Biochemist: The target is an SGNH hydrolase-type esterase domain-containing protein from Candidatus Saccharibacteria.

Target sequence: MQPGRILIYGDSNVWGDKGFGENGALLGRYAAKQQWPNILQQLLGDEYDIIQAGLCGRTAGEYAEQMPYLGGKIGYEIALREASPVEGVIIALGVNDASHKSASDEQIVADLQWYSTYMRAYAADSENDMAGGGSVWYIAPAIAPVQCYAPLASKLQCINEKLRTTHTTISNPLNDHDDYAPDGIHFSLQGHRRMAQRVYEYYRGAI

Starting nanobody, numbered sequentially along the chain: EVQLVESGGGLVQAGGSLRLSCVASGIDLDNHYLAWYRQPPGNERDWVATIYIAFTAYADSVKGRFTVSRDNAKNTLYLQMNSLEPEDTATYYCWDKLADIWGQGTLVTVSS

The two are predicted to dock like this:
Amino acid sequence: MQPGRILIYGDSNVWGDKGFGENGALLGRYAAKQQWPNILQQLLGDEYDIIQAGLCGRTAGEYAEQMPYLGGKIGYEIALREASPVEGVIIALGVNDASHKSASDEQIVADLQWYSTYMRAYAADSENDMAGGGSVWYIAPAIAPVQCYAPLASKLQCINEKLRTTHTTISNPLNDHDDYAPDGIHFSLQGHRRMAQRVYEYYRGAI
Amino acid sequence: EVQLVESGGGLVQAGGSLRLSCVASGIDLDNHYLAWYRQPPGNERDWVATIYIAFTAYADSVKGRFTVSRDNAKNTLYLQMNSLEPEDTATYYCWDKLADIWGQGTLVTVSS
Repeated sequence: MQPGRILIYGDSNVWGDKGFGENGALLGRYAAKQQWPNILQQLLGDEYDIIQAGLCGRTAGEYAEQMPYLGGKIGYEIALREASPVEGVIIALGVNDASHKSASDEQIVADLQWYSTYMRAYAADSENDMAGGGSVWYIAPAIAPVQCYAPLASKLQCINEKLRTTHTTISNPLNDHDDYAPDGIHFSLQGHRRMAQRVYEYYRGAI
Repeated sequence: EVQLVESGGGLVQAGGSLRLSCVASGIDLDNHYLAWYRQPPGNERDWVATIYIAFTAYADSVKGRFTVSRDNAKNTLYLQMNSLEPEDTATYYCWDKLADIWGQGTLVTVSS
């Protein structure tokens, strides 16, 4: 009778930012039905309840002392409490971290791993509404396969390889420049549809 | 307090070059979406150039002549303007999308 609640916690691509066109124009925000968490909700049906928590610019770690809300850890504590009880959490972060000059691969991996560590402690506290605990999955972060992003793509691949040795990751299906807006960071409508389908396939397989 | 301050504007003859700077204080510009806009006299503010991570984009009217860049160590966004034309005369503004803040502008006047 209770749908399985899934928190999707991420950045601008969970928020539905269209990014920038070839002419640099701000393209705005996708309509709710076009955002991949909501497409996933439609694919899963009433058996699941998707709680979407996206924030443009969100990082897994803490980099913006003057804008602390962009650091994902503080927001995660709040979002998890508001969404609880959850069957699982999908973490869709890392691109913004990896684009920081000062952020090492090891630090980014540790910051991503923290979300699972936090869930484990959160679920163990009987005062929290999380009996039974929840799973934490990570979407492997990716970027458009274009020359100007080759170093960043290589860094993201290294982070993903390290993370997947100890944590469950969902491989990123977005492997074509048409999966992205011209800025190479934000998902195109095709990218949103493909992401929703990949995550849906994982849930179908885990049943 | 978060601020953006443009500088480097001035009077230049057609065919000349200028380099504009936008210095940030109160935030680090590292990995921010940053843009240059310009407002010609008596007109609306027009987009000129964008830099975001490695992504750059330019208005058609400035492609090949203008280059946007960023120096994270100096917390500064640049606009290199070459082959200037009288139509480039405007007040130039920098914008940080993430912080949603604008600078006060720097005037560029291109004379024939």

Structural biologist: All structures and binding changes here are computed predictions, unconfirmed by measurement.

Biochemist: Is A54V/K97Q/L98S in the binder a neutral change?

Structural biologist: In CDR2, A54 packs against target C148 and Y149. In CDR3, K97 forms a salt bridge with target D17 and touches F20 and L26, while L98 contacts target M67 and L70. No, the combination is predicted to be detrimental, and no reliable pose emerges. Losing the charge pair could matter, but the edits can't be separated.

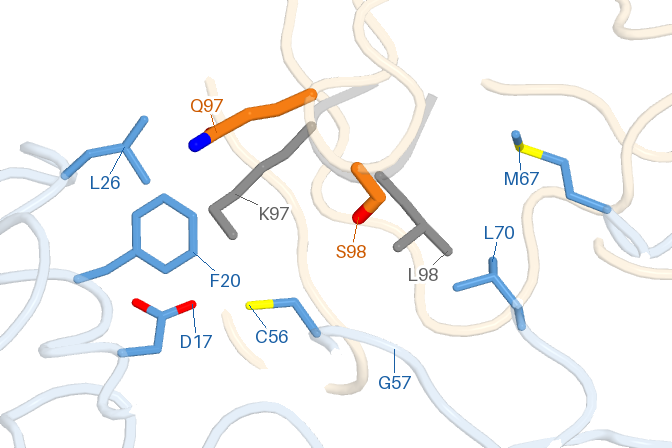
Binder edits K97Q and L98S near target D17, F20, M67 and L70, with old side chains gray, new ones orange and target residues blue. Dashes in these pictures mark polar contacts in a single prediction; the text follows the consensus of the predictions, so the two can differ.

Biochemist: Say we engineer Y52V/F55Y/L98V into the binder. Gain, loss, or no real change?

Structural biologist: Besides L98, this alters two CDR2 rings: Y52 lies against target I185 and H186, and F55 against target F20, P182 and D183. A predicted loss. Y55 hydrogen-bonds to the target's G21 backbone, but V52 reaches only target F20, and V98 just grazes the surface. The smaller side chains may leave gaps.

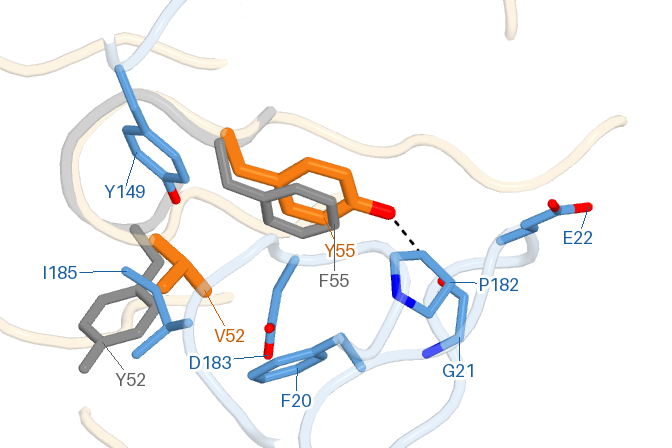
F55Y and Y52V near target F20, G21, P182 and I185.

Biochemist: Classify binding with Y52W/F55W/L98I as increased, decreased or unchanged.

Structural biologist: These replace the same two rings and the leucine on target M67 and L70. Decreased, by prediction. Both tryptophans keep the old contacts and add to them, but I98 loses target L70 and binder I53 loses target I185. The larger rings may displace their neighbors.

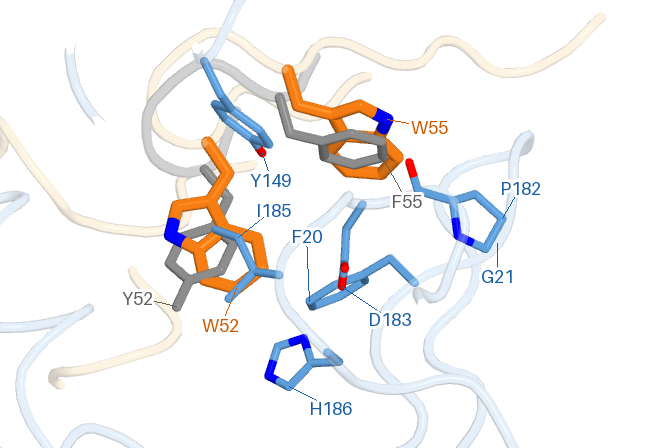
F55W and Y52W near target F20, P182, I185 and H186.

Biochemist: Is D30L/T50Q/L98G neutral?

Structural biologist: In CDR1, D30 hydrogen-bonds to target H100 and the K101 backbone. In CDR2, T50 brushes target G24, and L98 has its M67 and L70 contacts. No, it's predicted to be highly detrimental, with no dependable pose. Leucine lacks aspartate's hydrogen-bonding group and glycine has no side chain to pack, so either could contribute.

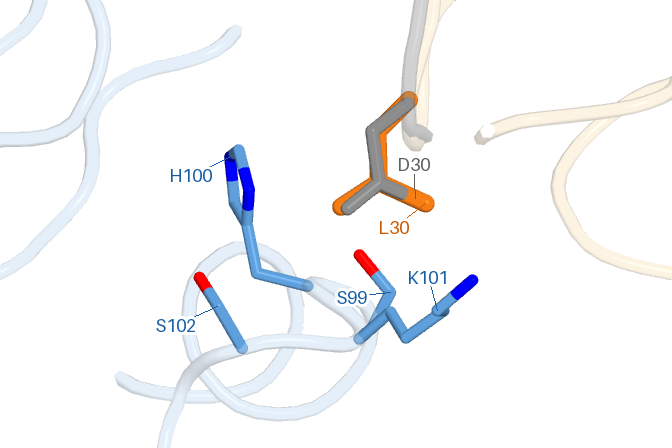
D30L laid onto the baseline's pose, near target H100 and K101.

Biochemist: Say we make Y52V alone. Gain, loss, or no real change?

Structural biologist: That removes the ring on target I185 and H186. No real change is predicted, so the starting design stays the baseline. Valine touches target F20 and I185, and its backbone hydrogen-bonds to target Y149. Binder Y33 picks up target H186, which may compensate.

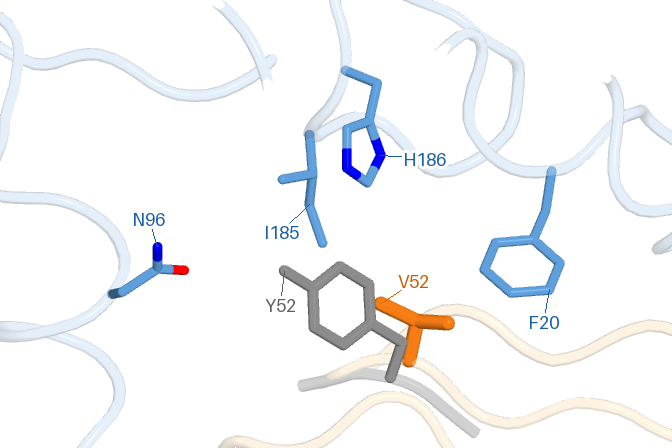
Y52V near target F20, I185 and H186.

Biochemist: How would you classify N31H/I53F/K97R?

Structural biologist: In CDR1, N31 hydrogen-bonds to target S99 and the N96 backbone. In CDR2, I53 packs against target S99, Y149 and I185, and K97 pairs with target D17. Predicted binding is increased, and this becomes the baseline. H31 hydrogen-bonds to target H100 and the G57 backbone, F53 also reaches target V95 and L152, and R97 keeps the salt bridge. Binder Y33 gains a hydrogen bond to D17. Fuller packing and new polar contacts plausibly help, though this design can't apportion credit.

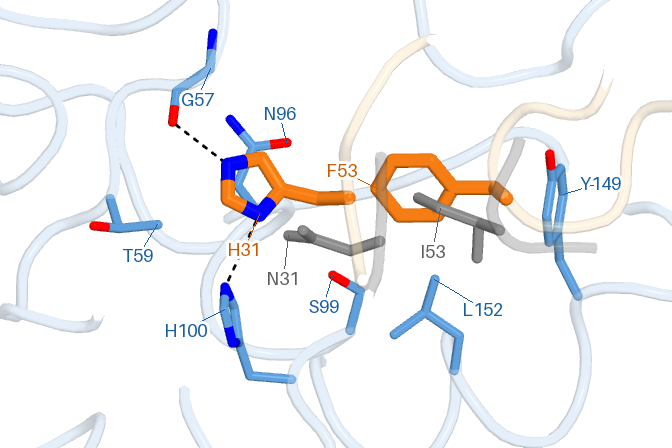
I53F and N31H near target G57, H100, Y149 and L152.

Biochemist: Is Y52V neutral on this baseline?

Structural biologist: Here Y52 touches target F20, D183, I185 and H186. No, it's predicted to be detrimental. Valine keeps only F20 and I185, and binder D28 and D30 lose their salt bridges to target K101. The ring appears to matter more in this setting, so an edit's effect can depend on the surrounding sequence.

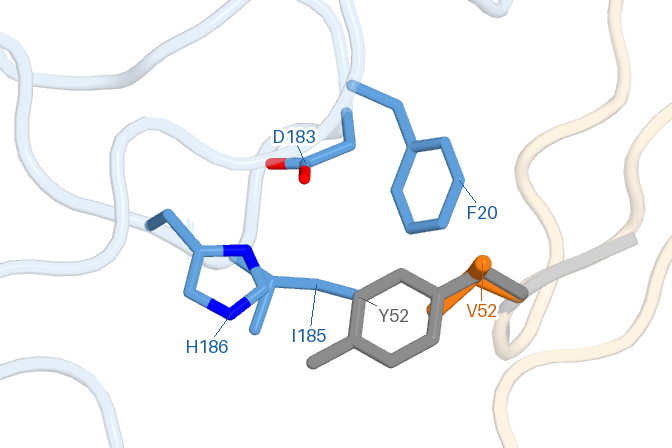
Y52V near target F20, D183, I185 and H186.

Biochemist: Say we introduce D30F/H31S/Y33R. Gain or loss, if either?

Structural biologist: All three sit in CDR1. D30 contacts target H100 and K101, H31 bonds to target G57 and H100, and Y33 to target D17 and H186. A large predicted loss, without a credible pose. Replacing so many hydrogen-bonding partners at once probably dismantles the loop's fit.

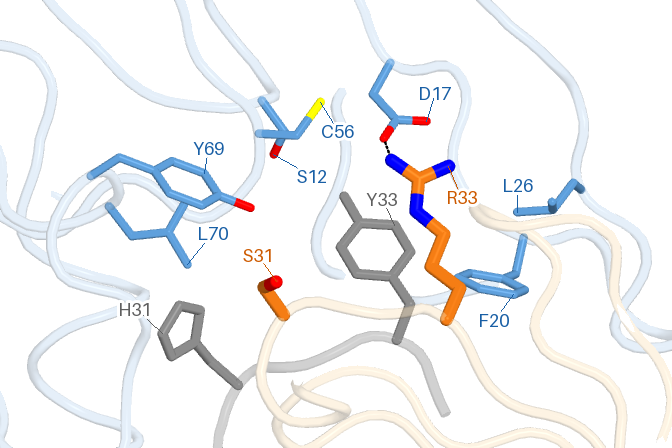
Y33R and H31S near target D17, F20 and C56.

Biochemist: Classify the reversion H31N.

Structural biologist: H31 nestles among target G57, N96 and H100. Predicted binding is sharply decreased. Asparagine contacts only target S99. This isolates the histidine's value in this baseline: its ring seems to span a gap that the smaller amide can't.

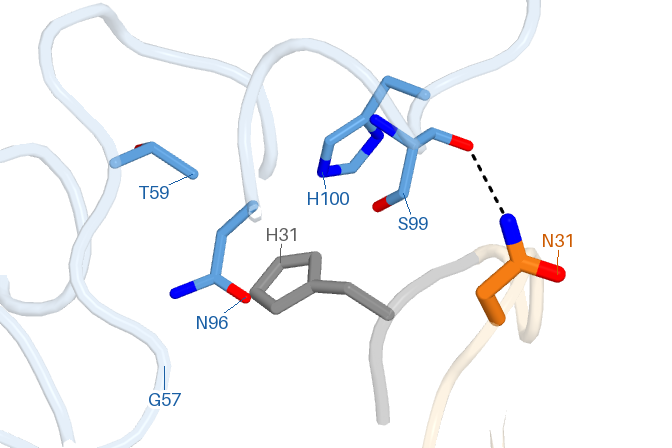
H31N near target G57, N96, S99 and H100.

Biochemist: Is Y52R/A54R/L98P a neutral change?

Structural biologist: Y52 covers the target patch around I185, A54 meets target C148 and Y149, and L98 now rests on target C56 and G57. No, it's predicted to be very detrimental, and no pose is trustworthy. Long, charged arginines may crowd those surfaces, or proline may distort CDR3.

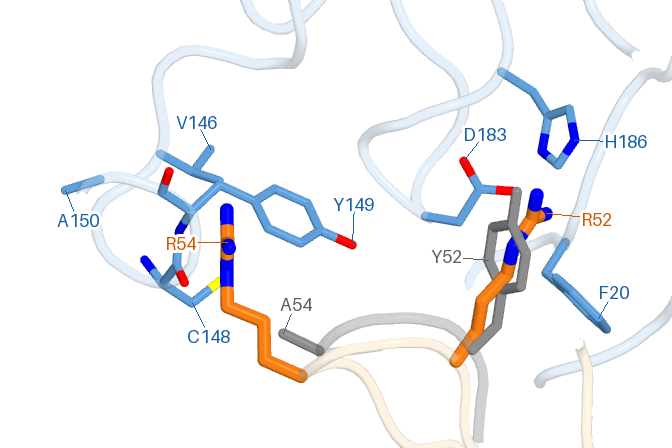
Y52R and A54R laid onto the baseline's pose, near target F20, C148, Y149 and H186.

Biochemist: Say we build G26A/I27V/D30E. Gain, loss, or neither?

Structural biologist: In CDR1, G26 skims target Q66, I27 packs against target M67, and D30 touches target H100 and pairs with K101. A large predicted loss. A26 adds little, V27 only grazes M67, and E30 loses H100 and the salt bridge. Even these conservative edits seem to disturb the loop's fit.

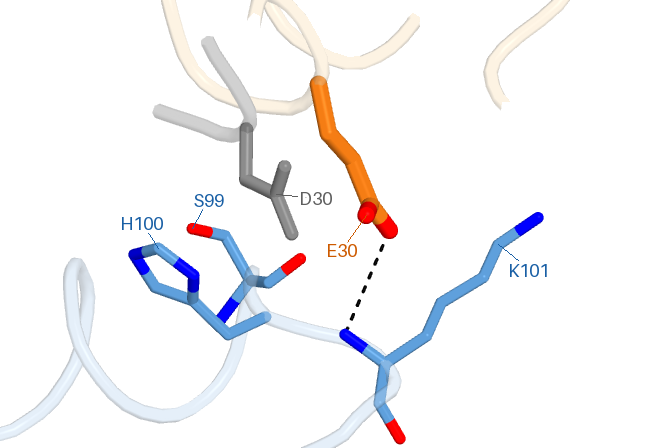
D30E near target S99, H100 and K101.

Biochemist: And how would you classify D30E alone?

Structural biologist: It lengthens the acid beside target H100 and K101 by one carbon. Predicted binding is greatly decreased. E30 merely packs against K101, binder D28 loses its salt bridge, and binder H31 loses target G57. With the charge unchanged, the extra length is the likely problem, and it could account for the previous loss too.

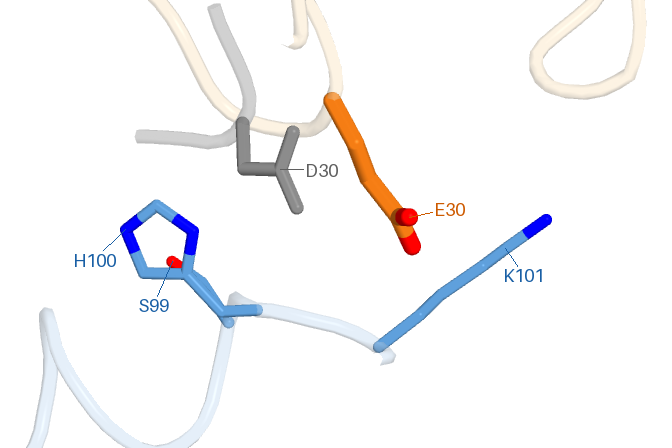
D30E beside target H100 and K101.

Biochemist: Is Y52L neutral?

Structural biologist: The tyrosine spans target F20, D183, I185 and H186. No, the prediction is detrimental. Leucine keeps D183 and I185 but misses both target rings, and binder Y33 loses its bond to target D17. As with valine on this baseline, an aliphatic side chain seems to cover too little.

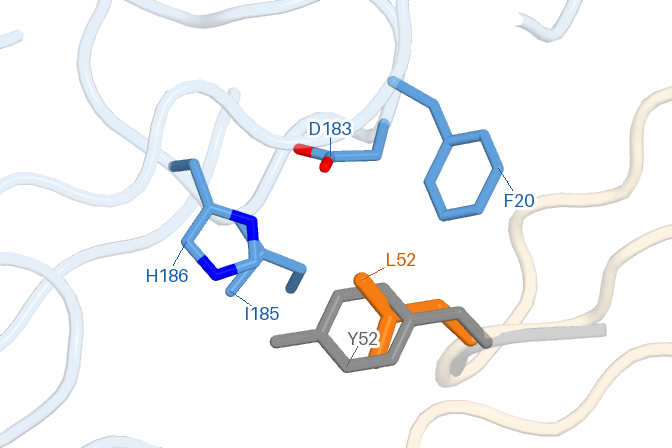
Y52L near target F20, D183, I185 and H186.

Biochemist: Say we engineer in R97L. Gain, loss, or no real change?

Structural biologist: R97 pairs with target D17 and leans on target L26. A predicted loss. Leucine retains L26 but can't form the salt bridge, and binder Y33 loses its bonds to target D17 and H186. The positive charge probably helps organize that polar network.

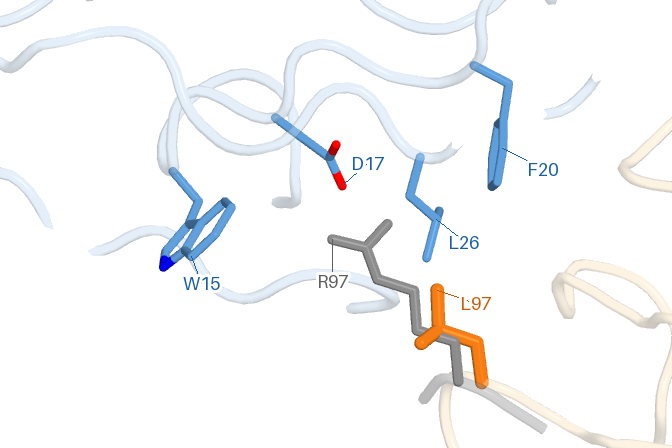
R97L near target D17, F20 and L26.

Biochemist: Classify the effect of Y33F.

Structural biologist: Y33 hydrogen-bonds to target D17 and H186 and packs against F20 and H186. Predicted binding is decreased. Phenylalanine packs against target F20 and L26 but makes neither bond. Only the hydroxyl is removed, so those bonds likely matter.

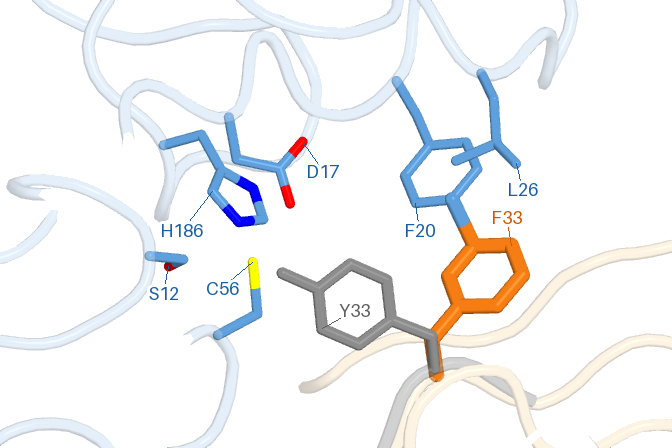
Y33F near target D17, F20, L26 and H186.

Biochemist: Is D28Q a neutral change?

Structural biologist: D28, in CDR1, forms a salt bridge with target K101. No, it's predicted to be beneficial, and it becomes the baseline. Q28 packs against target Y63, and their backbones hydrogen-bond, while both binder salt bridges to K101 disappear. Settling against Y63 may be worth more than those charge pairs, which suggests that D30's value lies more in its fit.

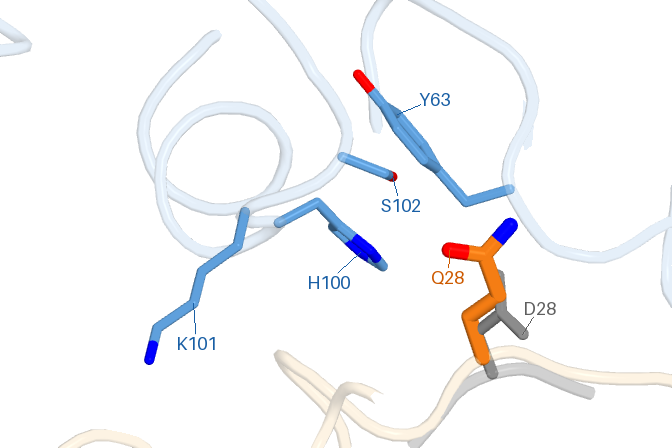
D28Q near target Y63 and K101.

Biochemist: Say we make F53D. Gain, loss, or no real change?

Structural biologist: F53 sits among target V95, S99, Y149, L152 and I185. A large predicted loss, with no convincing pose. Aspartate would probably leave this mostly hydrophobic pocket underfilled and bury a charge without a partner.

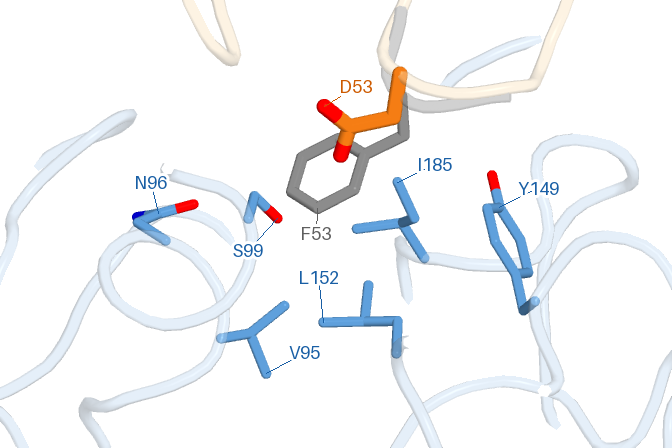
F53D near target V95, Y149, L152 and I185.

Biochemist: Which design is best overall?

Structural biologist: The one carrying D28Q/N31H/I53F/K97R. It's predicted to bind far better than the start, with moderate confidence in the modelled interface.

Final sequence: EVQLVESGGGLVQAGGSLRLSCVASGIQLDHHYLAWYRQPPGNERDWVATIYFAFTAYADSVKGRFTVSRDNAKNTLYLQMNSLEPEDTATYYCWDRLADIWGQGTLVTVSS

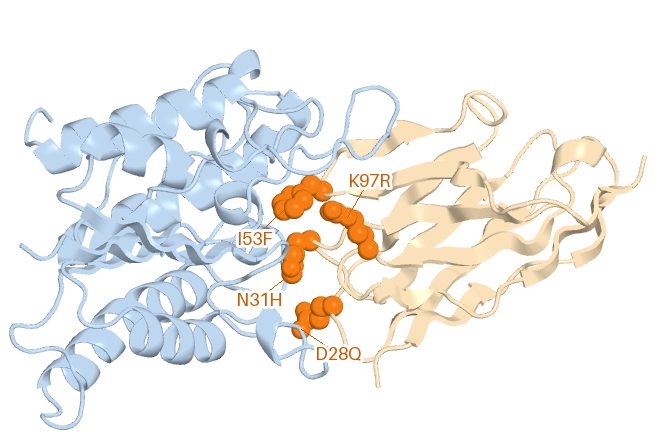
The final complex, with the target pale blue, the binder pale orange and side chains that differ from the start as orange spheres.

Biochemist: What does this target want from a binder?

Structural biologist: In CDR1, the predictions favor glutamine at 28 against target Y63, a short aspartate at 30 beside target H100, and histidine at 31 bridging target G57 and H100. Tyrosine at 33 should offer its hydroxyl to target D17 and H186, with a positive side chain at CDR3 position 97 also meeting D17.

In CDR2, they favor tyrosine at 52 across target F20, I185 and H186, and a hydrophobic residue such as phenylalanine at 53, in the pocket lined by target V95, Y149 and L152. Binder A54, F55 and L98 are reasonable to keep, though they were only changed alongside other edits.

In this final setting, the predictions argue against lengthening the acid at 30, shrinking 31 or 52, removing the hydroxyl at 33 or the charge at 97, and putting an acid at 53.